The target is a helix-turn-helix transcriptional regulator from a Chloroflexota bacterium, possibly a single domain of it. Its site spans helices and adjoining loops, mixing hydrophobic and charged side chains. Every structure and outcome here is a computational prediction, and none comes from an assay.

Target sequence: MKTGSSAPRVWLNPVAVWELLDRLDISQNQLARLAGISPGHLSLLMNGKRSPAPGVRRRLMKALGVDDFHVLFVMERPAAADWSAETTTTPKRKKGDTQGHSE

Starting antibody Fv, numbered sequentially along each chain: VH: EVQLVQSGAEVKKPGASVKVSCKASGYTSKLSITYWVRQAPGQGLEWIGEIFLPVLITNFNEKFKSRATLTVDTSTSTAYLELSSLRSEDTAVYYCARLSGDIYWGQGTLVTVSS VL: DIQMTQSPSSLSASVGDRVTITCKASQNTDSTGAWFQQKPGKAPKGLIRSVTTLYSGVPSRFSGSGSGTDFTLTISSLQPEDFATYYCQQKGDTTLTFGQGTKVEIK

This is the structural model for those sequences.
């Protein structure tokens, strides 16, 4: 999904972050300092309340020593029902992600 | 298995500097913390500072902040502590420790500061 | 700066005894308490991190507990190899402090 304004949203995987914090025996606040973001900002990312911007994603990857984007982040997928419901003669499928997942 | 090997004992005069090395061997994670800790004769453990890999950010005990420098040479997997303006009170065994899941300690480096 | 007060400063115990060492931090340290063992002439050895988590290879007779400013190391049944000095450690956001140590001696 690499279309312009309809690009899927990116979310931080909090389980992956907790594993790495445990490996370093550091707190979430210490990670925020290492990544150059506020503790409140990191809390919103960890709780799924905010999507991390590209710069924030790069800083978190650097602070945690992660080279693979998919170790720390997941991409939101469109619901299959939303795509299949555009015909007016067929009942719309429930709004959400499409059947197709990106590879 | 990770092993940390430190440089040998040093004898210094007041006002000099010392640079202690800490070389890691065996499998080591890119994500780690290296701690520097010292122990004066008959005394407890005293934290000097720490350096985070791979970001290379440092934190220091305020007592040492003006005199201590922490560096890492990633090509040789060697951490360094440099302590300047030495005083007799700096006589101690200096330890490195590396944390990444488990914690490993170097054998210690005796630094003696005497006139 | 976090100050740490470790109690007692020393104790005498027999093999098989339950030993408890306490550590009180001057500030809440957000669950970053650790414990280390040191024998004379040797480097410290990690016992516990994150208040309760044992490092690899540490016997289950060692346990940690506590919250906020108060932390405890317990040895459920003291063994001959446990006679050593024990240090607590706490982390703040940019600081790290050791307790003064507790020497555990054979009675």
């Amino acid at each position: 999904m690499k279309t312009g304004s309809s690009a899927p949203r990116v979310w931080l995987n909090p389980v992956a972050v907790w594993e790495l914090l445990d490996r370093l025996d550091i707190s979430q606040n210490q990670l925020a300092r290492l990544a150059g973001i506020s503790p409140g900002h990191l809390s919103l990312l960890m709780n799924g309340k905010r999507s991390p911007a590209p710069g924030v994603r790069r800083r978190l990857m650097k602070a945690l020593g992660v080279d693979d984007f998919h170790v720390l982040f997941v991409m939101e997928r469109p619901a299959a029902a939303d795509w299949s419901a555009e015909t007016t003669t067929t009942p719309k499928r429930k709004k959400g992600d499409t059947q197709g997942h990106s590879e | 298995e990770v092993q940390l090997v430190q440089s040998g004992a040093e004898v210094k005069k007041p006002g000099a500097s010392v640079k202690v090395s800490c070389k890691a061997s065996g499998y080591t994670s890119k994500l780690s913390i290296t701690y520097w800790v010292r122990q004066a004769p008959g005394q407890g453990l005293e934290w000097i500072g720490e350096i985070f890999l791979p970001v290379l950010i440092t934190n220091f005990n305020e007592k040492f902040k003006s005199r201590a420098t922490l560096t890492v040479d990633t090509s040789t997997s060697t951490a360094y502590l440099e302590l300047s303006s030495l005083r007799s009170e700096d006589t101690a065994v200096y330890y490195c420790a590396r944390l990444s899941g488990d914690i490993y300690w170097g054998q210690g480096t005796l630094v003696t500061v005497s006139s | 700066d976090i100050q740490m007060t470790q109690s007692p400063s020393s104790l005498s115990a027999s093999v098989g005894d339950r030993v408890t060492i306490t550590c009180k931090a001057s500030q809440n340290t957000d669950s970053t308490g650790a414990w280390f063992q040191q024998k004379p002439g040797k480097a410290p050895k990690g016992l516990i991190r994150s208040v309760t988590t044992l490092y690899s290879g540490v016997p289950s007779r060692f346990s940690g507990s506590g919250s906020g400013t108060d932390f405890t190391l317990t040895i459920s049944s003291l063994q001959p190899e446990d006679f050593a000095t024990y240090y607590c450690q706490q982390k703040g956001d940019t600081t790290l402090t050791f307790g003064q140590g507790t020497k555990v001696e054979i009675k």

Initially, the heavy chain covers target L20, L24, L34 and L64, while the light chain meets target D22, D25 and R33. Each candidate is compared with the parent sequence, the best design so far. Binder residues are marked heavy or light.

## Candidate 1

Heavy L99 rests against target L24, and light K91 hydrogen-bonds to the target D25 backbone. What follows from heavy L99I with light K91R?

The pair is predicted to impair binding. Heavy I99 still meets L24, while light R91 trades the hydrogen bond for contact with target I26 and Q30. Either substitution could be responsible.

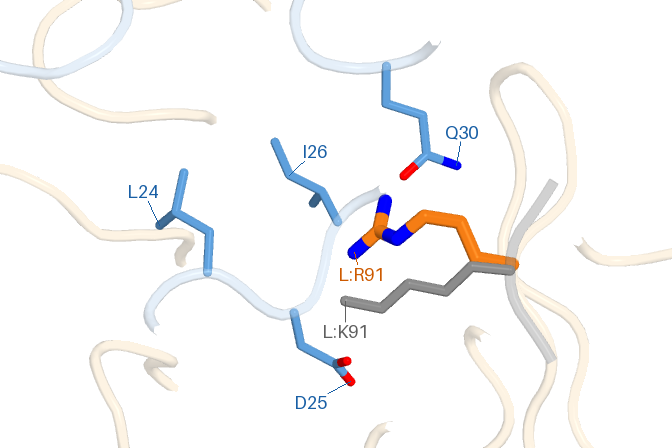
Light K91R near target D25, I26 and Q30, with the old side chain gray, the new one orange and target residues blue. Dashes in these pictures mark polar contacts in a single prediction; some don't hold up in repeat predictions, and the text doesn't count them.

## Candidate 2

Heavy V55 lies against target K62 and A63, while heavy Y35 and light G92 graze target L24 and Q30, respectively. How do heavy Y35L, heavy V55L and light G92Y fare together?

They are predicted to impair binding severely. No reliable pose emerges, so contacts cannot explain the loss.

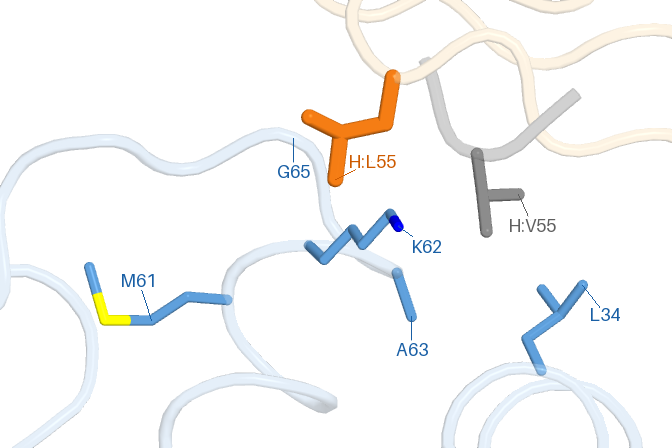
Heavy V55L beside target L34, K62 and A63.

## Candidate 3

What does light K91R do alone, replacing the lysine that bonds to the target D25 backbone?

Predicted binding is essentially unchanged. Light R91 again contacts target I26 and Q30, perhaps offsetting the lost bond. This implicates heavy L99I in candidate 1, where isoleucine's branching near the backbone may fit poorly.

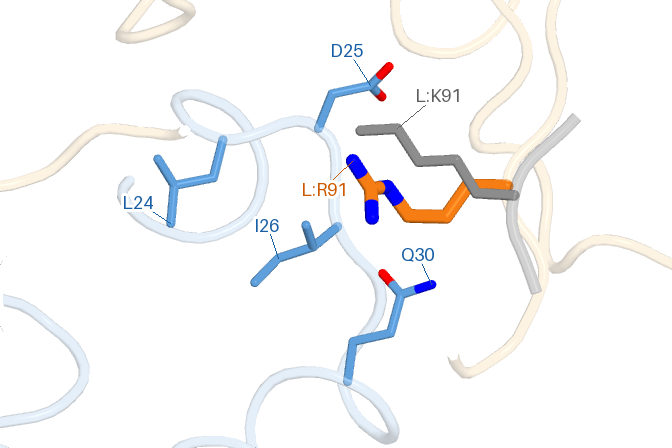
Light K91R among target D25, I26 and Q30.

## Candidate 4

Heavy P54 touches target G65, light K91 bonds to the target D25 backbone, and light D93 brushes target N29, Q30 and R33. What comes of heavy P54S, light K91R and light D93E?

The trio is predicted to improve binding and becomes the parent sequence. Heavy S54 hydrogen-bonds to the target A63 backbone, which proline cannot do. Light R91 keeps the D25 bond while reaching target I26 and Q30, light E93 only grazes the target, and heavy F52 gains contact with I26. These additions may help, though no substitution can claim sole credit.

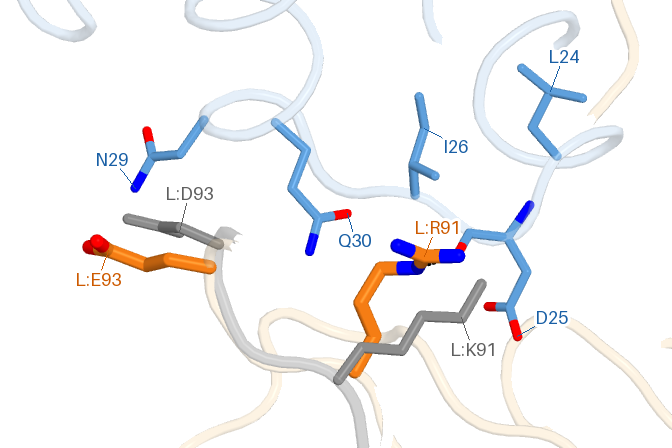
Light K91R and D93E near target D25, I26, N29 and Q30.

## Candidate 5

Heavy L53 has no lasting target contact. Does heavy L53R matter?

Binding is predicted to stay about the same, and the substitution is not kept. Arginine also makes no steady contact, which probably explains the tolerance.

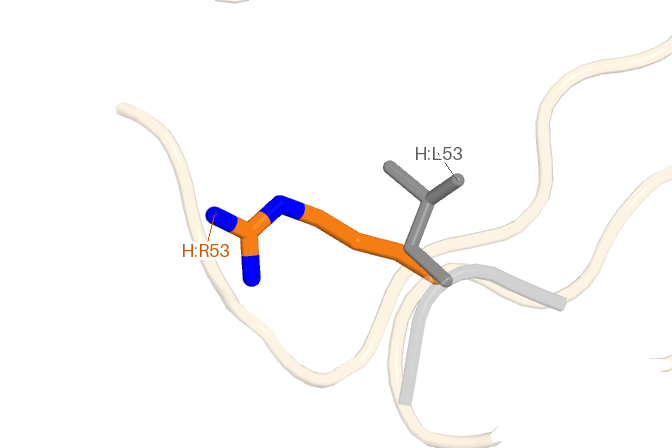
Heavy L53R, with no target residue close enough to draw.

## Candidate 6

Heavy T34 likewise lacks a steady target contact. Does heavy T34L matter?

It is predicted to improve binding and is carried forward. The leucine makes no steady contact either, but heavy K30 now meets target G65. The effect may be indirect, through the positioning of CDR-H1.

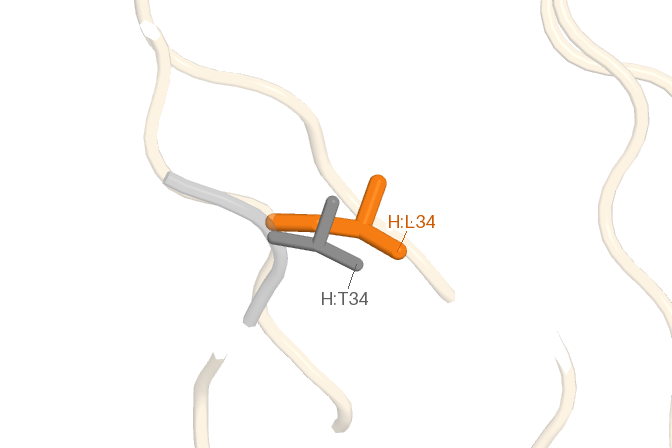
Heavy T34L, with no target residue near enough to show.

## Candidate 7

Light V51 has no stable target contact, and the light G92 backbone hydrogen-bonds to target Q30. What happens with light V51K and G92N?

Together they are predicted to improve binding, giving a new parent sequence. Light K51 stays clear and light N92 only skims Q30. However, light E93 exchanges a salt bridge with target R33 for contact with N29 and a backbone hydrogen bond to Q30, while heavy N59 bonds to R33. A resettled CDR-L3 may underlie the gain.

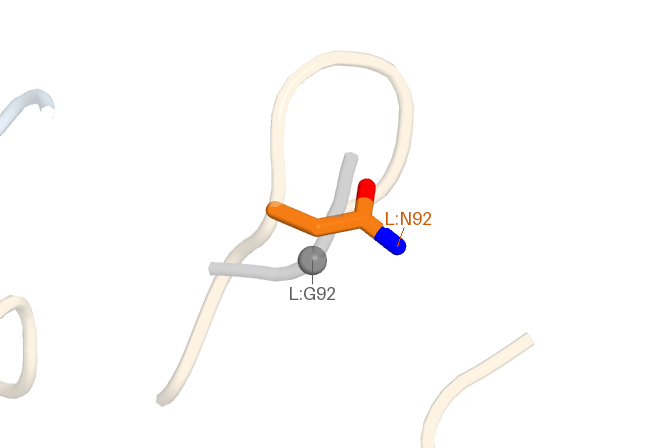
Light G92N, with the old binder laid onto the new pose and no target residue close enough to draw.

## Candidate 8

Heavy L99 sits against target L24, and light D30 grazes target S27. How does heavy L99K with light D30N compare?

This candidate is predicted to improve binding, and both substitutions are kept. Heavy K99 retains L24 and forms a salt bridge with target D25, while light N30 makes no steady contact. Light R49 also bridges to D25, light E93 bonds to S27 and heavy L31 reaches target R23, although light T32 and G33 lose contacts. Lysine plausibly suits this spot because its carbon chain covers a leucine while its charged tip meets an aspartate.

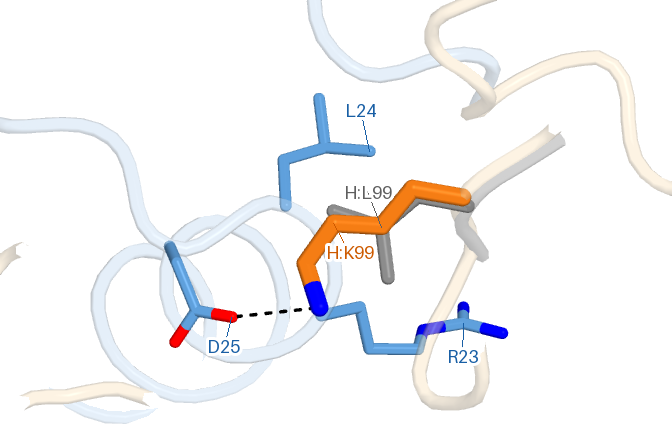
Heavy L99K beside target R23, L24 and D25.

## Candidate 9

Heavy N59 now only brushes target Q30 and R33, and heavy G101 shares a backbone-to-backbone hydrogen bond with target R23. What do heavy N59Q and G101W bring?

They are predicted to impair binding sharply. Heavy Q59 bonds to Q30 and heavy W101 leans on R23, but the backbone bond disappears, as do the heavy K99 salt bridge and heavy F52's contact with target I26. Tryptophan's bulk may displace CDR-H3, outweighing some new light-chain contacts.

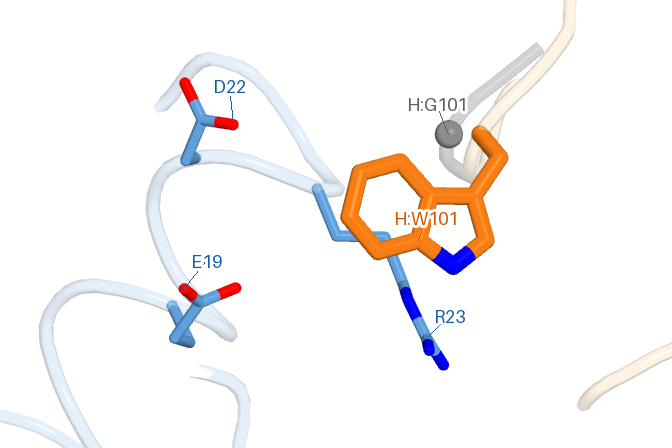
Heavy G101W near target E19, D22 and R23.

## Candidate 10

Heavy I33 and K99 both contact target L24, the lysine also pairing with target D25, while light L96 has no steady contact. What is the effect of heavy I33L, heavy K99L and light L96S?

The set is predicted to impair binding. Heavy L33 scarcely reaches L24, heavy L99 keeps it, and light S96 stays clear. Both salt bridges to D25 vanish, and new hydrogen bonds from light T32 and S50 apparently cannot compensate.

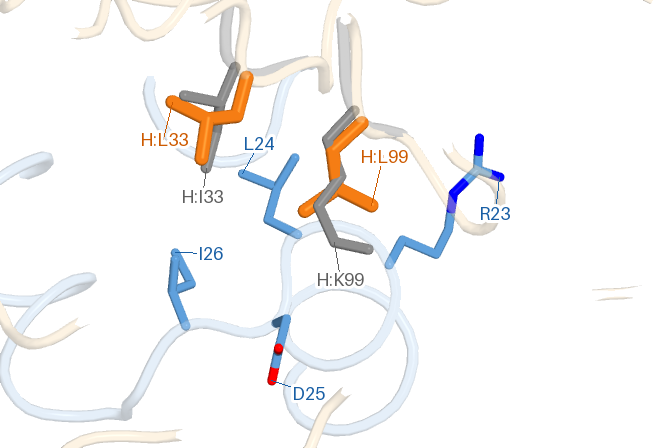
Heavy K99L and I33L near target L24 and D25.

## Candidate 11

Heavy F52 nestles against target I26, Q30 and L34, and heavy S54 bonds to the target A63 backbone. What results from heavy F52Y and S54R?

They are predicted to impair binding greatly, leaving no dependable pose. A hydroxyl may be unwelcome in this largely hydrophobic patch, or arginine too large at heavy position 54.

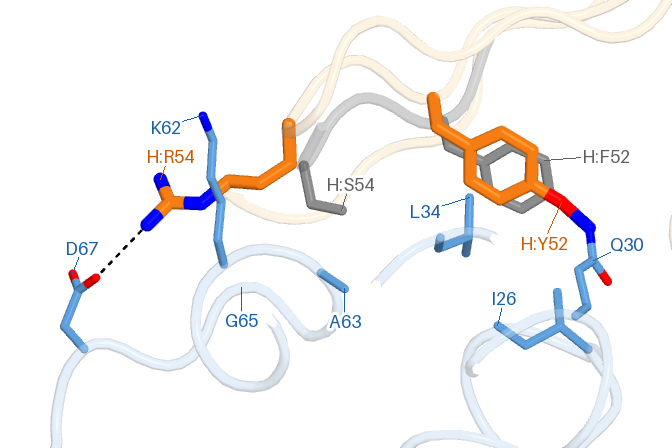
Heavy F52Y and S54R near target I26, Q30, L34 and A63.

## Candidate 12

Heavy F52 covers target I26, Q30 and L34, while light S50 hydrogen-bonds to target D25. How about heavy F52I with light S50M?

These substitutions are predicted to impair binding severely, and the pose is uncertain. Isoleucine lacks the flat ring and methionine lacks the hydroxyl, so either could be at fault.

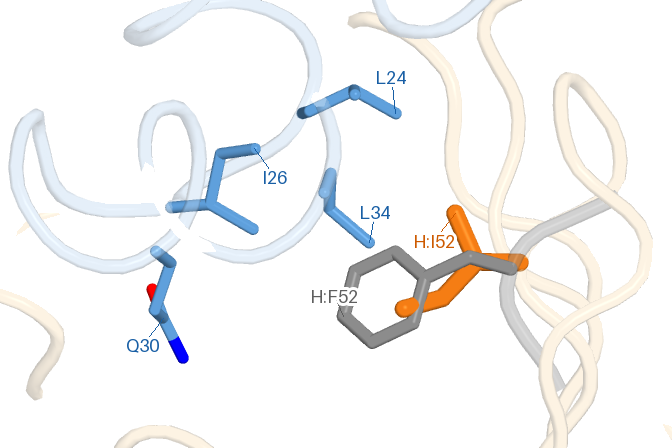
Heavy F52I beside target I26, Q30 and L34.

## Candidate 13

Heavy K30 forms a salt bridge with target D67, and heavy F52 occupies the target I26, Q30 and L34 patch. What do heavy K30Y and F52W do?

Again the pair is predicted to impair binding greatly, with no trustworthy pose. Tyrosine cannot supply the positive charge, and tryptophan may overfill the patch.

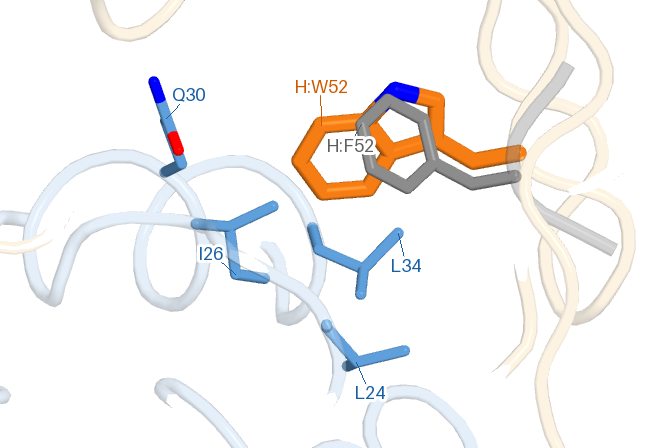
Heavy F52W beside target I26, Q30 and L34.

## Candidate 14

Heavy L31 sits among target L20, R23, L24 and L64, while light T32 and Y55 graze target D25. How do heavy L31N, light T32V and light Y55R perform?

They are predicted to impair binding substantially. Heavy N31 keeps L24 and hydrogen-bonds to R23 and the L64 backbone, but loses L20. Light V32 presses on D25 and light R55 only brushes it, while light R49 loses its D25 salt bridge and light E93 its bond to target S27. Polar bonds may be a poor replacement for leucine's hydrophobic packing.

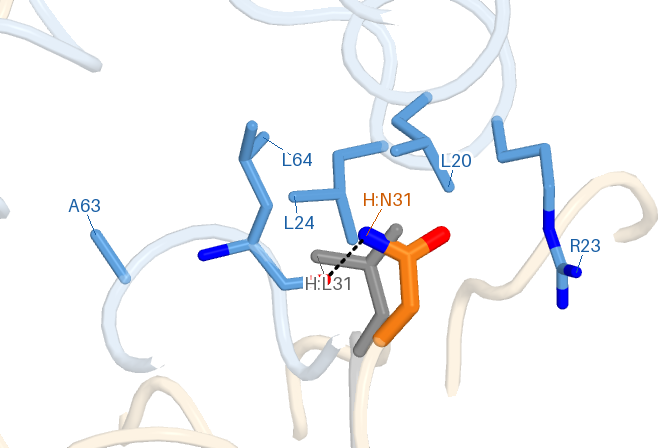
Heavy L31N among target L20, R23, L24 and L64.

## Candidate 15

Heavy S54 bonds to the target A63 backbone, and light E93 engages target S27, N29 and Q30. What happens with heavy S54P and light E93N?

The combination is predicted to impair binding sharply, and no reliable pose is found. Proline removes a hydrogen-bond donor, though the starting design accommodates it, and the shorter asparagine may not reach S27.

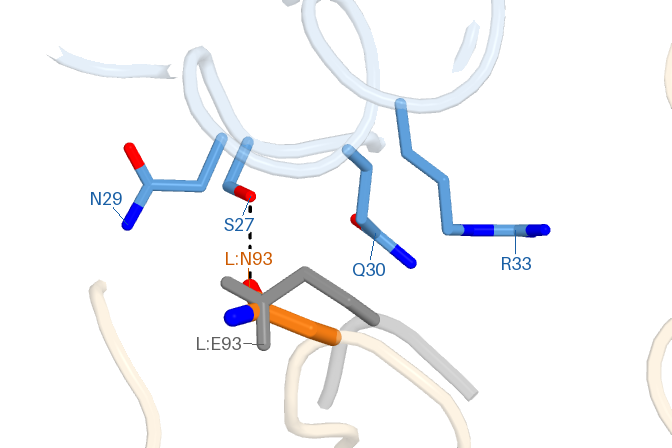
Light E93N near target S27, N29 and Q30.

## Candidate 16

Heavy L31 contacts target L20, R23, L24 and L64, and heavy F52 contacts target I26, Q30 and L34. What follows from heavy L31T with F52W?

They are predicted to impair binding severely, without a credible pose. Threonine may underfill one hydrophobic patch while tryptophan crowds the other.

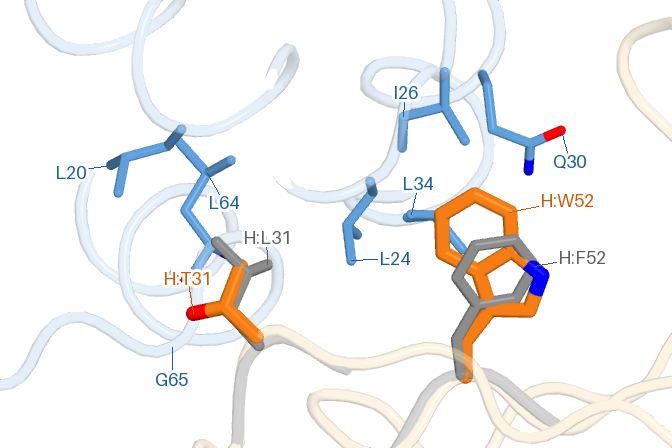
Heavy L31T and F52W, laid onto the earlier design's pose, near target L20, L24, I26, L34 and L64.

## What the target wants

The best design is candidate 8, predicted to bind far better than the start, with a confidently modelled interface. It carries heavy T34L, P54S and L99K, and light D30N, V51K, K91R, G92N and D93E.

Final sequence: VH: EVQLVQSGAEVKKPGASVKVSCKASGYTSKLSILYWVRQAPGQGLEWIGEIFLSVLITNFNEKFKSRATLTVDTSTSTAYLELSSLRSEDTAVYYCARKSGDIYWGQGTLVTVSS VL: DIQMTQSPSSLSASVGDRVTITCKASQNTNSTGAWFQQKPGKAPKGLIRSKTTLYSGVPSRFSGSGSGTDFTLTISSLQPEDFATYYCQQRNETTLTFGQGTKVEIK

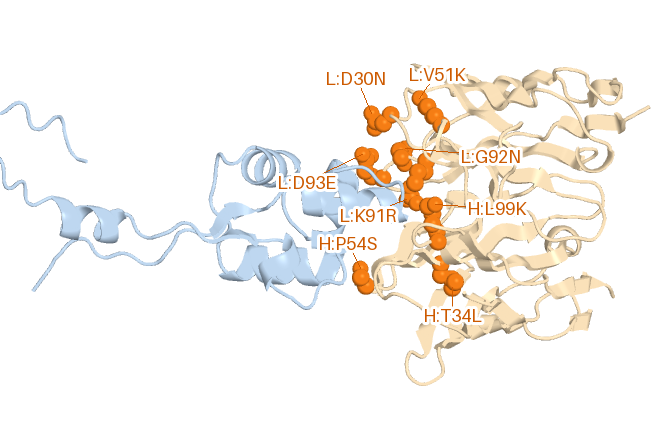
The whole final complex, with the target pale blue, the binder pale orange and side chains that differ from the start as orange spheres.

The predictions favor hydrophobic cover for the target's leucines: leucine at heavy 31, isoleucine at heavy 33 and 57, and phenylalanine at heavy 52. They favor positive charges facing its aspartates, with heavy K99 and light R49 at target D25, light R49 also at D22, and heavy K30 at D67. Small residues suit the hydrogen bonds made by heavy S54, heavy G101 and light S50, while light E93 offers a longer polar reach to target S27.

They disfavor polar residues at heavy 31, isoleucine at heavy 99, bulk at heavy 101 and any tested replacement of heavy F52. Most of these preferences are inferred from substitutions made together, so they remain tentative for any single position.